Substitutions in a minibinder against a Lactobacillaceae acetyl-CoA carboxylase

The target was acetyl-CoA carboxylase from Lactobacillaceae, possibly a single domain of it, with the sequence: MNSDFRIIIQRIEKYFTRRRDTEYYLQVVNDQYDETYNFFINIRPRNQRMHSIPLHTVENYRLSYLEKLINKIMEQYQFSITYDGFVGLRWPMNQELIQKRRHKDE

The starting design was an 86-residue minibinder with the sequence: MKNFDKKEVEELIKKAQIYLNGESNDLEEQAKVGREIIAFVLKNSDKFSKDILEKLKGSYDDAFPGGKVDEPYAFNFFRFFVKVVQ

Computed backbone of the complex, before any changes:
Amino acid sequence: MNSDFRIIIQRIEKYFTRRRDTEYYLQVVNDQYDETYNFFINIRPRNQRMHSIPLHTVENYRLSYLEKLINKIMEQYQFSITYDGFVGLRWPMNQELIQKRRHKDE
Amino acid sequence: MKNFDKKEVEELIKKAQIYLNGESNDLEEQAKVGREIIAFVLKNSDKFSKDILEKLKGSYDDAFPGGKVDEPYAFNFFRFFVKVVQ
Repeated sequence: MNSDFRIIIQRIEKYFTRRRDTEYYLQVVNDQYDETYNFFINIRPRNQRMHSIPLHTVENYRLSYLEKLINKIMEQYQFSITYDGFVGLRWPMNQELIQKRRHKDE
Repeated sequence: MKNFDKKEVEELIKKAQIYLNGESNDLEEQAKVGREIIAFVLKNSDKFSKDILEKLKGSYDDAFPGGKVDEPYAFNFFRFFVKVVQ
């Protein structure tokens, strides 16, 4: 956990420059084929497309580990986080659904 | 790199690394690299296990739905390809 957390925070600080008129949020993708959790920072400057920049790949493929890692990140940054590839899965500790459907289709 | 054309594989890895390292945001070129990689995979299908081949195909389809680019899933596809050919 320590090295994953440190790398993610360091990379967030590199790309989260808080530019005016720019949207920032984190995305975590469950790569079922490689059995990894891939972290991205999504950046959308005004009048531009969303660009996903890779932050880090977490190879410890346990939801309990991921939950602790996310909680620790959220203690330092209150980012909006989107999850993809987690449909039907729940966080082991708080039992909440990980992926909440976005309103585009609902 | 068992049984692959070493020069061809190394060139594809180099191209994938550009996107794995976040060095480019060119979606059209990213899709082109994706097509080159899946064409290589299909050309060399007998050199992959059935399980790995199906995972590569599925990962490609998630990455480039309808020929468009889903950047996080393209990252997944490129990373998996580089891992399995080394």

The site consisted of target strands carrying Val29, Asp31, Asn38, Phe40, Ser52, Pro54, Thr57 and Asp84, together with loops carrying Tyr33, Asp34, Arg49 and Glu59. The binder met it mainly through helix 4, while helix 3 lay against target Tyr33, and binder Asn25 and Leu27 reached target Arg49. All structures and binding effects described here, however plausible, were computed rather than measured. Each candidate was made from, and compared with, the best design so far, called the incumbent.

With Lys83Asn, the binder was predicted to hold the target far less avidly. Lys83, in helix 4, had formed a salt bridge with target Asp34, and the candidate could not be placed reliably on the target. Asparagine is shorter and uncharged, so the loss of that ion pair was the likely cause.

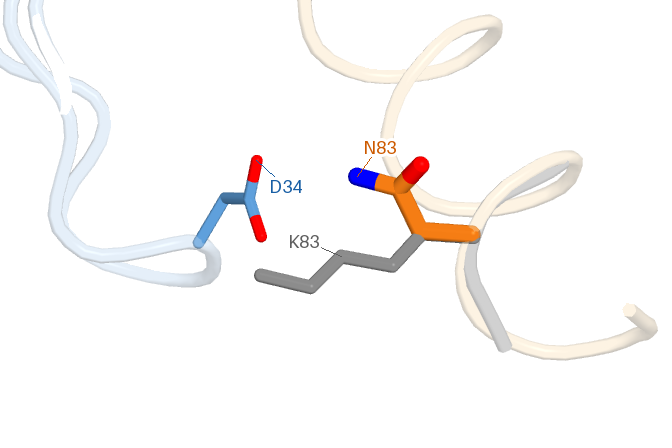
Lys83Asn overlaid on the earlier pose near target Asp34, with the old side chain gray, the new one orange and target residues blue. The close-ups each come from a single predicted structure, whose polar contacts are dashed; the text follows the consensus of the predictions, so the two can differ.

The computed affinity of the Asn76Tyr candidate, set against the incumbent, came out far behind. In helix 4, Asn76 had rested against target Asp31 and hydrogen-bonded to target Asn38. No dependable binding mode emerged with tyrosine, whose large, rigid ring may not have fitted between the helix and the target strands.

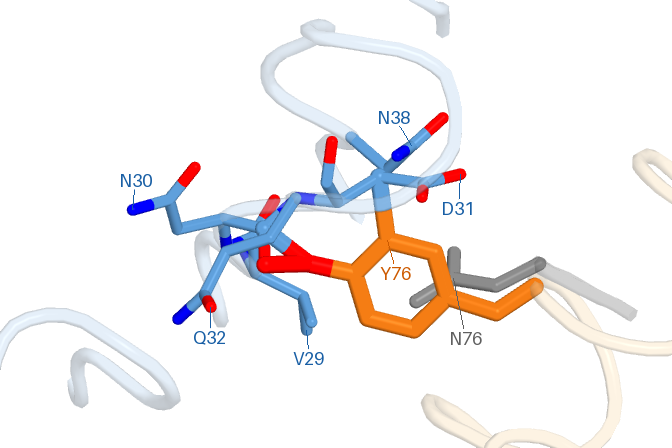
Asn76Tyr among target Val29, Asn30, Asp31, Gln32 and Asn38.

Introducing Arg79Leu gave much looser predicted binding. Arg79, also in helix 4, had formed salt bridges with target Asp34 and Glu59 while lying against target Thr57. The candidate's position on the target was uncertain, plausibly because leucine has neither the reach nor the charge to engage those carboxylates.

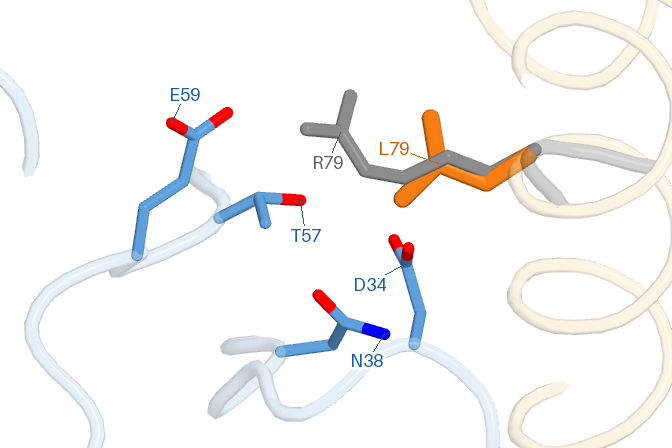
Arg79Leu overlaid on the earlier pose, with target Asp34, Asn38, Thr57 and Glu59.

The finding for Phe80Leu was that modelled binding deteriorated sharply. Phe80 of helix 4 had packed against target Asp34, and no trustworthy complex was obtained without it. Leucine kept the position hydrophobic, which suggested that the size or flat shape of the ring mattered.

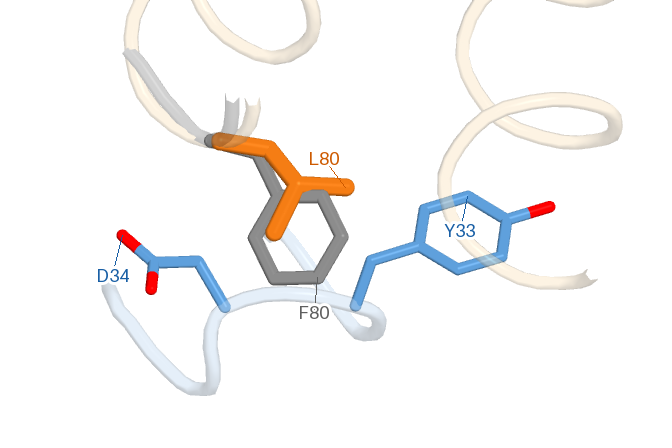
Phe80Leu overlaid on the earlier pose, with target Tyr33 and Asp34.

With Gly58Ile, the binder was expected to bind about as before. Isoleucine at this helix 3 position only grazed target Tyr33, as glycine had. Binder Leu27 and Glu71 gained contact with target His51, but binder Ser59 and Asp62 lost their hold on target Tyr33, and binder Asn25 lost its backbone hydrogen bond to target Arg49. These shifts may have cancelled out, and the substitution was not kept.

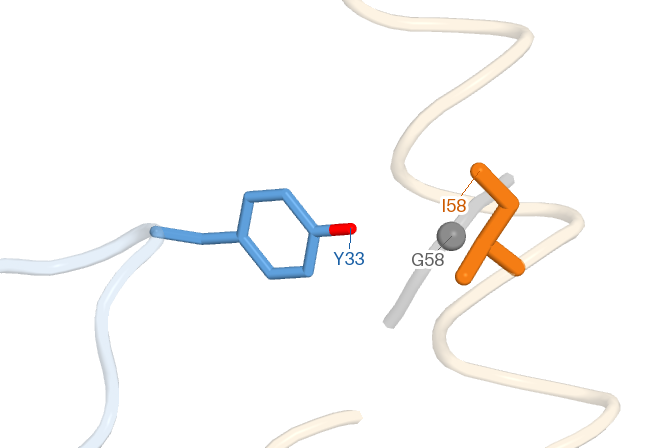
Gly58Ile beside target Tyr33.

The predicted affinity of the Lys55Leu candidate fell far behind that of the incumbent. Lys55, in helix 3, had lain against target Tyr33, whereas the candidate had no well-defined placement. A long, flexible lysine can run along an aromatic ring in a way that branched leucine may not reproduce.

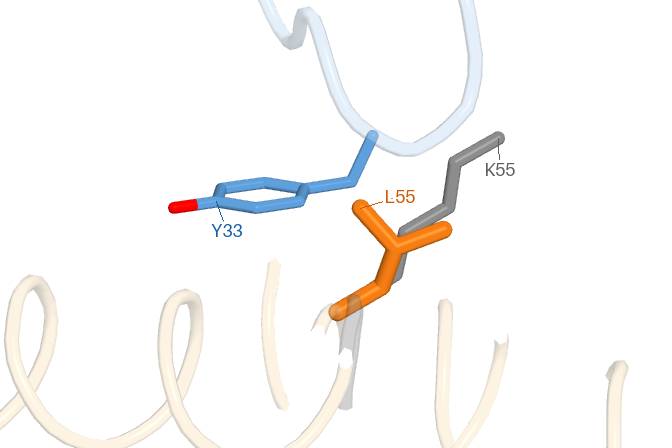
Lys55Leu beside target Tyr33.

When Lys55His was introduced, the modelled result was much looser binding. The arrangement of the complex was again unresolved, so there was no evidence that histidine could take over the contact with target Tyr33. Both replacements were shorter than lysine and lacked its full positive charge, and either difference could have been responsible.

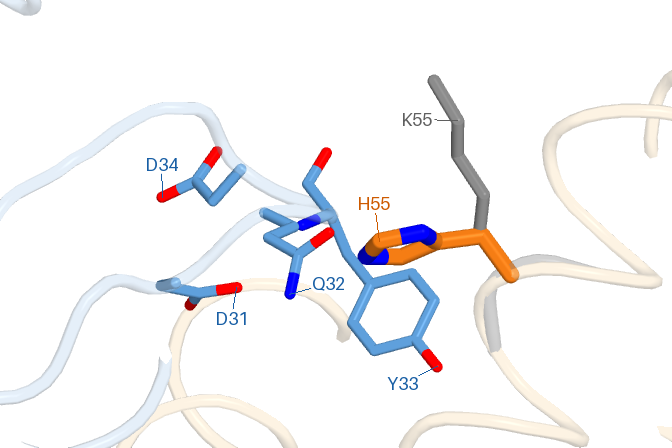
Lys55His overlaid on the earlier pose, with target Asp31, Gln32, Tyr33 and Asp34.

For Asn76Met, the upshot was that predicted binding improved. Methionine gave up the hydrogen bond to target Asn38 but packed against that residue, stayed on target Asp31 and also reached target Val29. A flexible, nonpolar chain probably filled this space in a way that the rigid tyrosine could not. The gain came although binder Asn25 lost contact with target His51, binder Phe75 with target Asn38, and binder Asp62 its hydrogen bond to target Tyr33. This candidate became the incumbent.

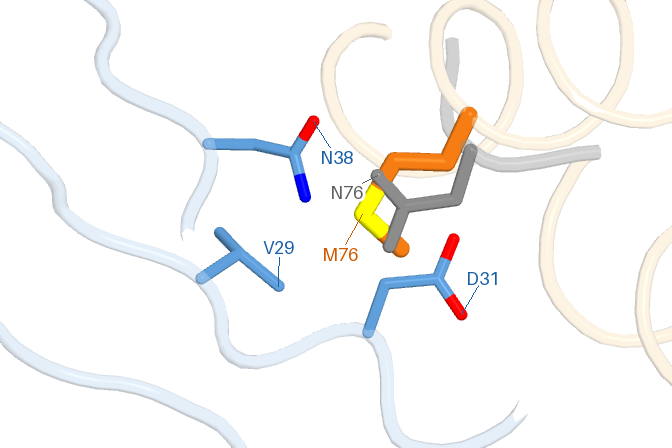
Asn76Met with target Val29, Asp31 and Asn38.

With Gly22Met added, the binder was predicted to bind about as avidly as before. Gly22, in a loop, had made no consistent contact, whereas methionine reached target Ile53 and Pro54, and binder Asp62 regained its hydrogen bond to target Tyr33. The contacts did not explain why the extra packing brought no benefit. Glycine was retained.

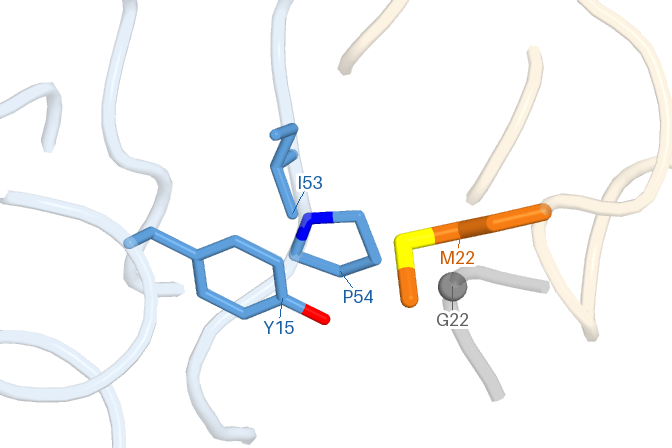
Gly22Met with target Tyr15, Ile53 and Pro54.

The computed affinity of the Tyr73His candidate came out roughly even with the incumbent, which stayed in place. Tyr73, in helix 4, had packed against target Val29 and Asp84 and, in this incumbent, hydrogen-bonded to the latter. The smaller histidine only brushed both, while the bond from binder Asp62 to target Tyr33 returned. The tyrosine contacts were apparently worth little, or their loss was offset.

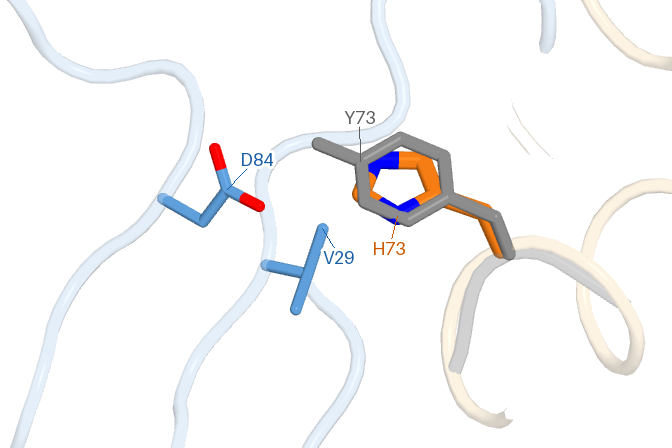
Tyr73His with target Val29 and Asp84.

Introducing Phe75Ile led to much looser binding in the prediction. Phe75 of helix 4 had sat on the hydrophobic patch formed by target Phe40 and Pro54, and the candidate found no reliable seat on the target. Isoleucine is smaller and branches close to the backbone, so it probably could not cover the patch as the ring had.

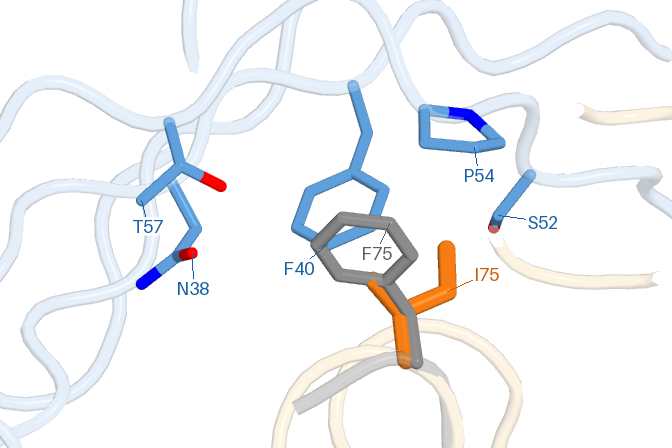
Phe75Ile overlaid on the earlier pose, with target Asn38, Phe40, Ser52, Pro54 and Thr57.

The result for Pro72Tyr was a steep deterioration in modelled binding. Pro72, near the start of helix 4, had fitted against target Phe40 and Ser52. The tyrosine candidate yielded no convincing complex. Its bulk may have crowded a close approach, and removing proline may also have altered the first turn of the helix.

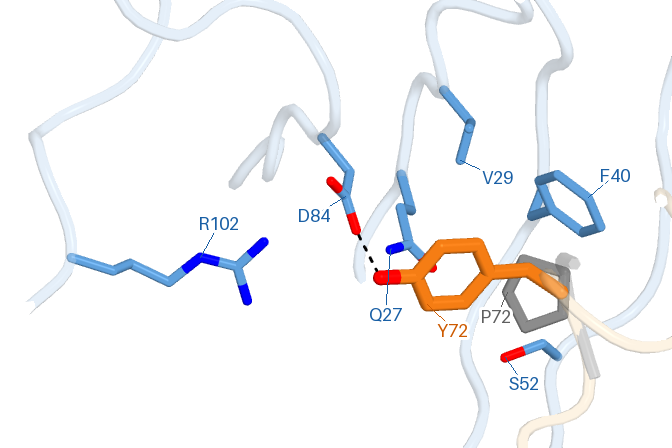
Pro72Tyr with nearby target residues, including Gln27, Val29, Phe40 and Ser52.

With Lys55Leu, now made in the design carrying Met76, the binder was expected to bind less avidly. This time the complex could be modelled, and leucine still lay against target Tyr33, but binder Phe80 lost contact with target Asp34. The penalty was milder than before, yet it suggested that nonpolar contact with the tyrosine did not replace everything lysine supplied.

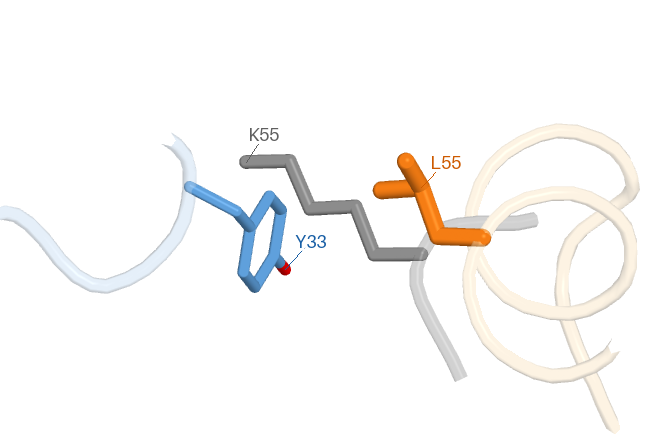
Lys55Leu in the Met76 design, beside target Tyr33.

Set against the incumbent, the Arg79Tyr candidate came out far behind in predicted affinity. It could not be positioned with any certainty, and tyrosine cannot form the salt bridges that arginine had made with target Asp34 and Glu59. An aliphatic and an aromatic replacement had now fared alike, pointing to a need for positive charge between these acids.

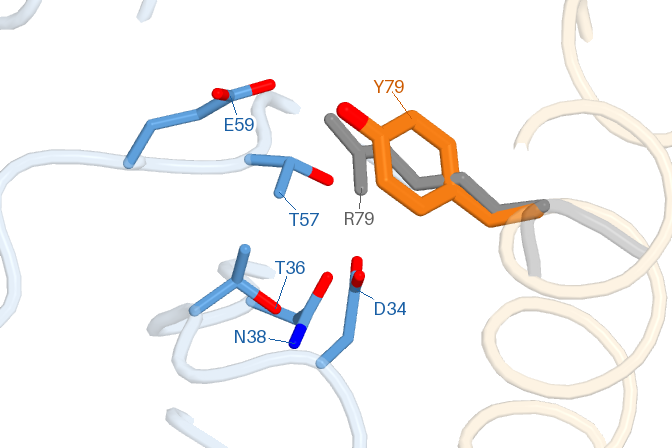
Arg79Tyr overlaid on the earlier pose, with target Asp34, Thr36, Asn38, Thr57 and Glu59.

When Glu71Leu was introduced, computed binding became looser. Glu71, in helix 4, had formed a salt bridge with target Arg49 and a hydrogen bond to the backbone of target Ser52, whereas leucine merely rested against that serine. Binder Asn25 and Leu27 also let go of target Arg49, so the glutamate may have held the arginine in place for them. Recovery of the bond from binder Asp62 to target Tyr33 did not compensate.

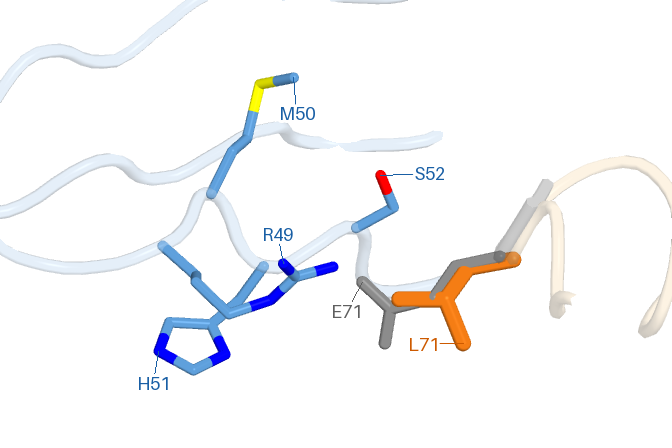
Glu71Leu with target Arg49, Met50, His51 and Ser52.

The finding for Tyr73Arg was that predicted binding improved greatly. Arginine exchanged the packing and hydrogen bond of tyrosine for a salt bridge with target Asp84. In helix 3 of the binder, the Gly58 backbone and Asp62 both gained hydrogen bonds to target Tyr33. Binder Asp70 now lay close to target Asp84, a potentially repulsive pairing that the new positive charge may have eased. Charge complementarity appeared to suit this spot better than an aromatic ring, and the candidate became the incumbent.

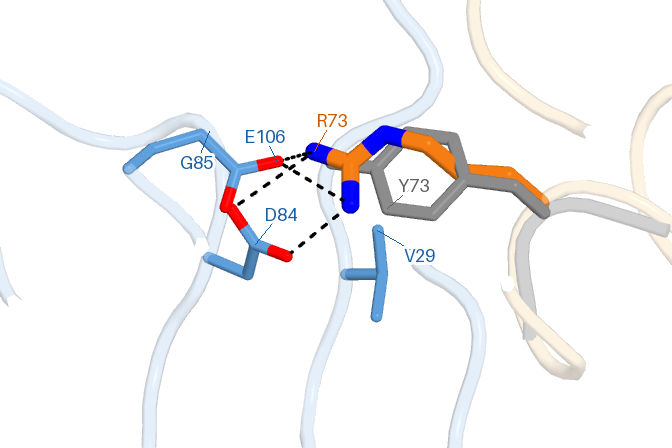
Tyr73Arg with target Val29, Asp84, Gly85 and Glu106.

With Arg73Lys, the binder was predicted to bind much as the incumbent did. Lysine preserved the salt bridge with target Asp84, and contacts elsewhere were unchanged. The benefit therefore seemed to come from a positive charge on a long side chain, with no particular need for the guanidinium group. Arginine was retained.

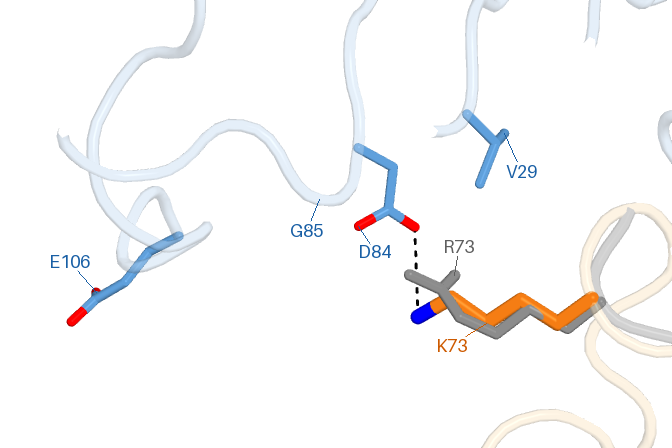
Arg73Lys with target Val29, Asp84, Gly85 and Glu106.

The modelled affinity of the Arg73Gln candidate came out far behind that of the incumbent. Glutamine lost the salt bridge with target Asp84 and made only glancing contact with target Val29, while binder Gly58, Ser59 and Asp62 all lost their interactions with target Tyr33. Because glutamine is polar and fairly long but neutral, this supported the inference that charge accounted for the advantage of arginine and lysine.

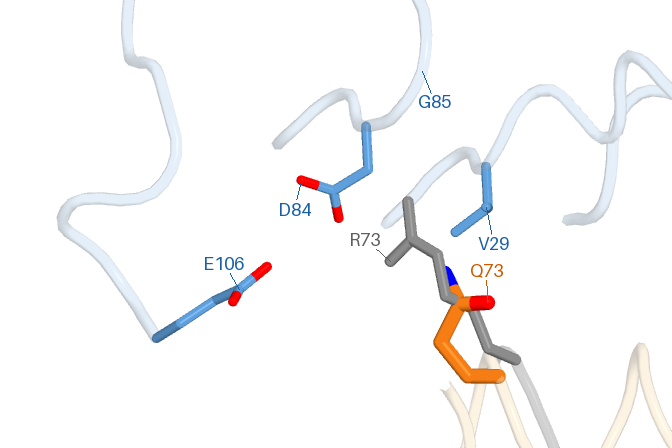
Arg73Gln with target Val29, Asp84, Gly85 and Glu106.

The best design overall carried Asn76Met and Tyr73Arg. It was predicted to bind far better than the starting design, and its interface was modelled with confidence. Its sequence was: MKNFDKKEVEELIKKAQIYLNGESNDLEEQAKVGREIIAFVLKNSDKFSKDILEKLKGSYDDAFPGGKVDEPRAFMFFRFFVKVVQ

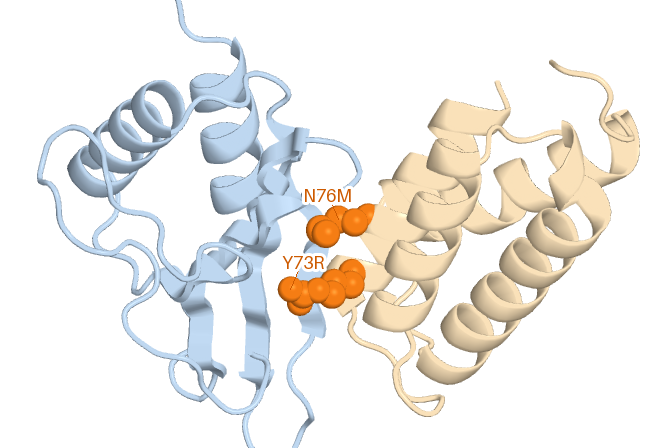
The whole final complex, with the target pale blue, the binder pale orange, and binder Arg73 and Met76 as orange spheres.

Taken together, the predictions favored a binder whose helix 4 matched the charges of the target. That meant arginine or lysine at binder position 73 for target Asp84, Arg79 for target Asp34 and Glu59, Lys83 for target Asp34, and Glu71 for target Arg49. Among these ion pairs, they favored closely fitted packing from the binder: compact Pro72 against target Phe40 and Ser52, aromatic Phe75 on target Phe40 and Pro54, aromatic Phe80 against target Asp34, and flexible Met76 across target Val29, Asp31 and Asn38. In helix 3, lysine was the preferred side chain among those tried at position 55, beside target Tyr33.

The predictions disfavored neutral replacements for those charged binder residues, tyrosine at positions 72 or 76, and smaller aliphatic side chains in place of Phe75 or Phe80. Added hydrophobic bulk at binder positions 22 and 58 was tolerated but brought no expected gain in binding.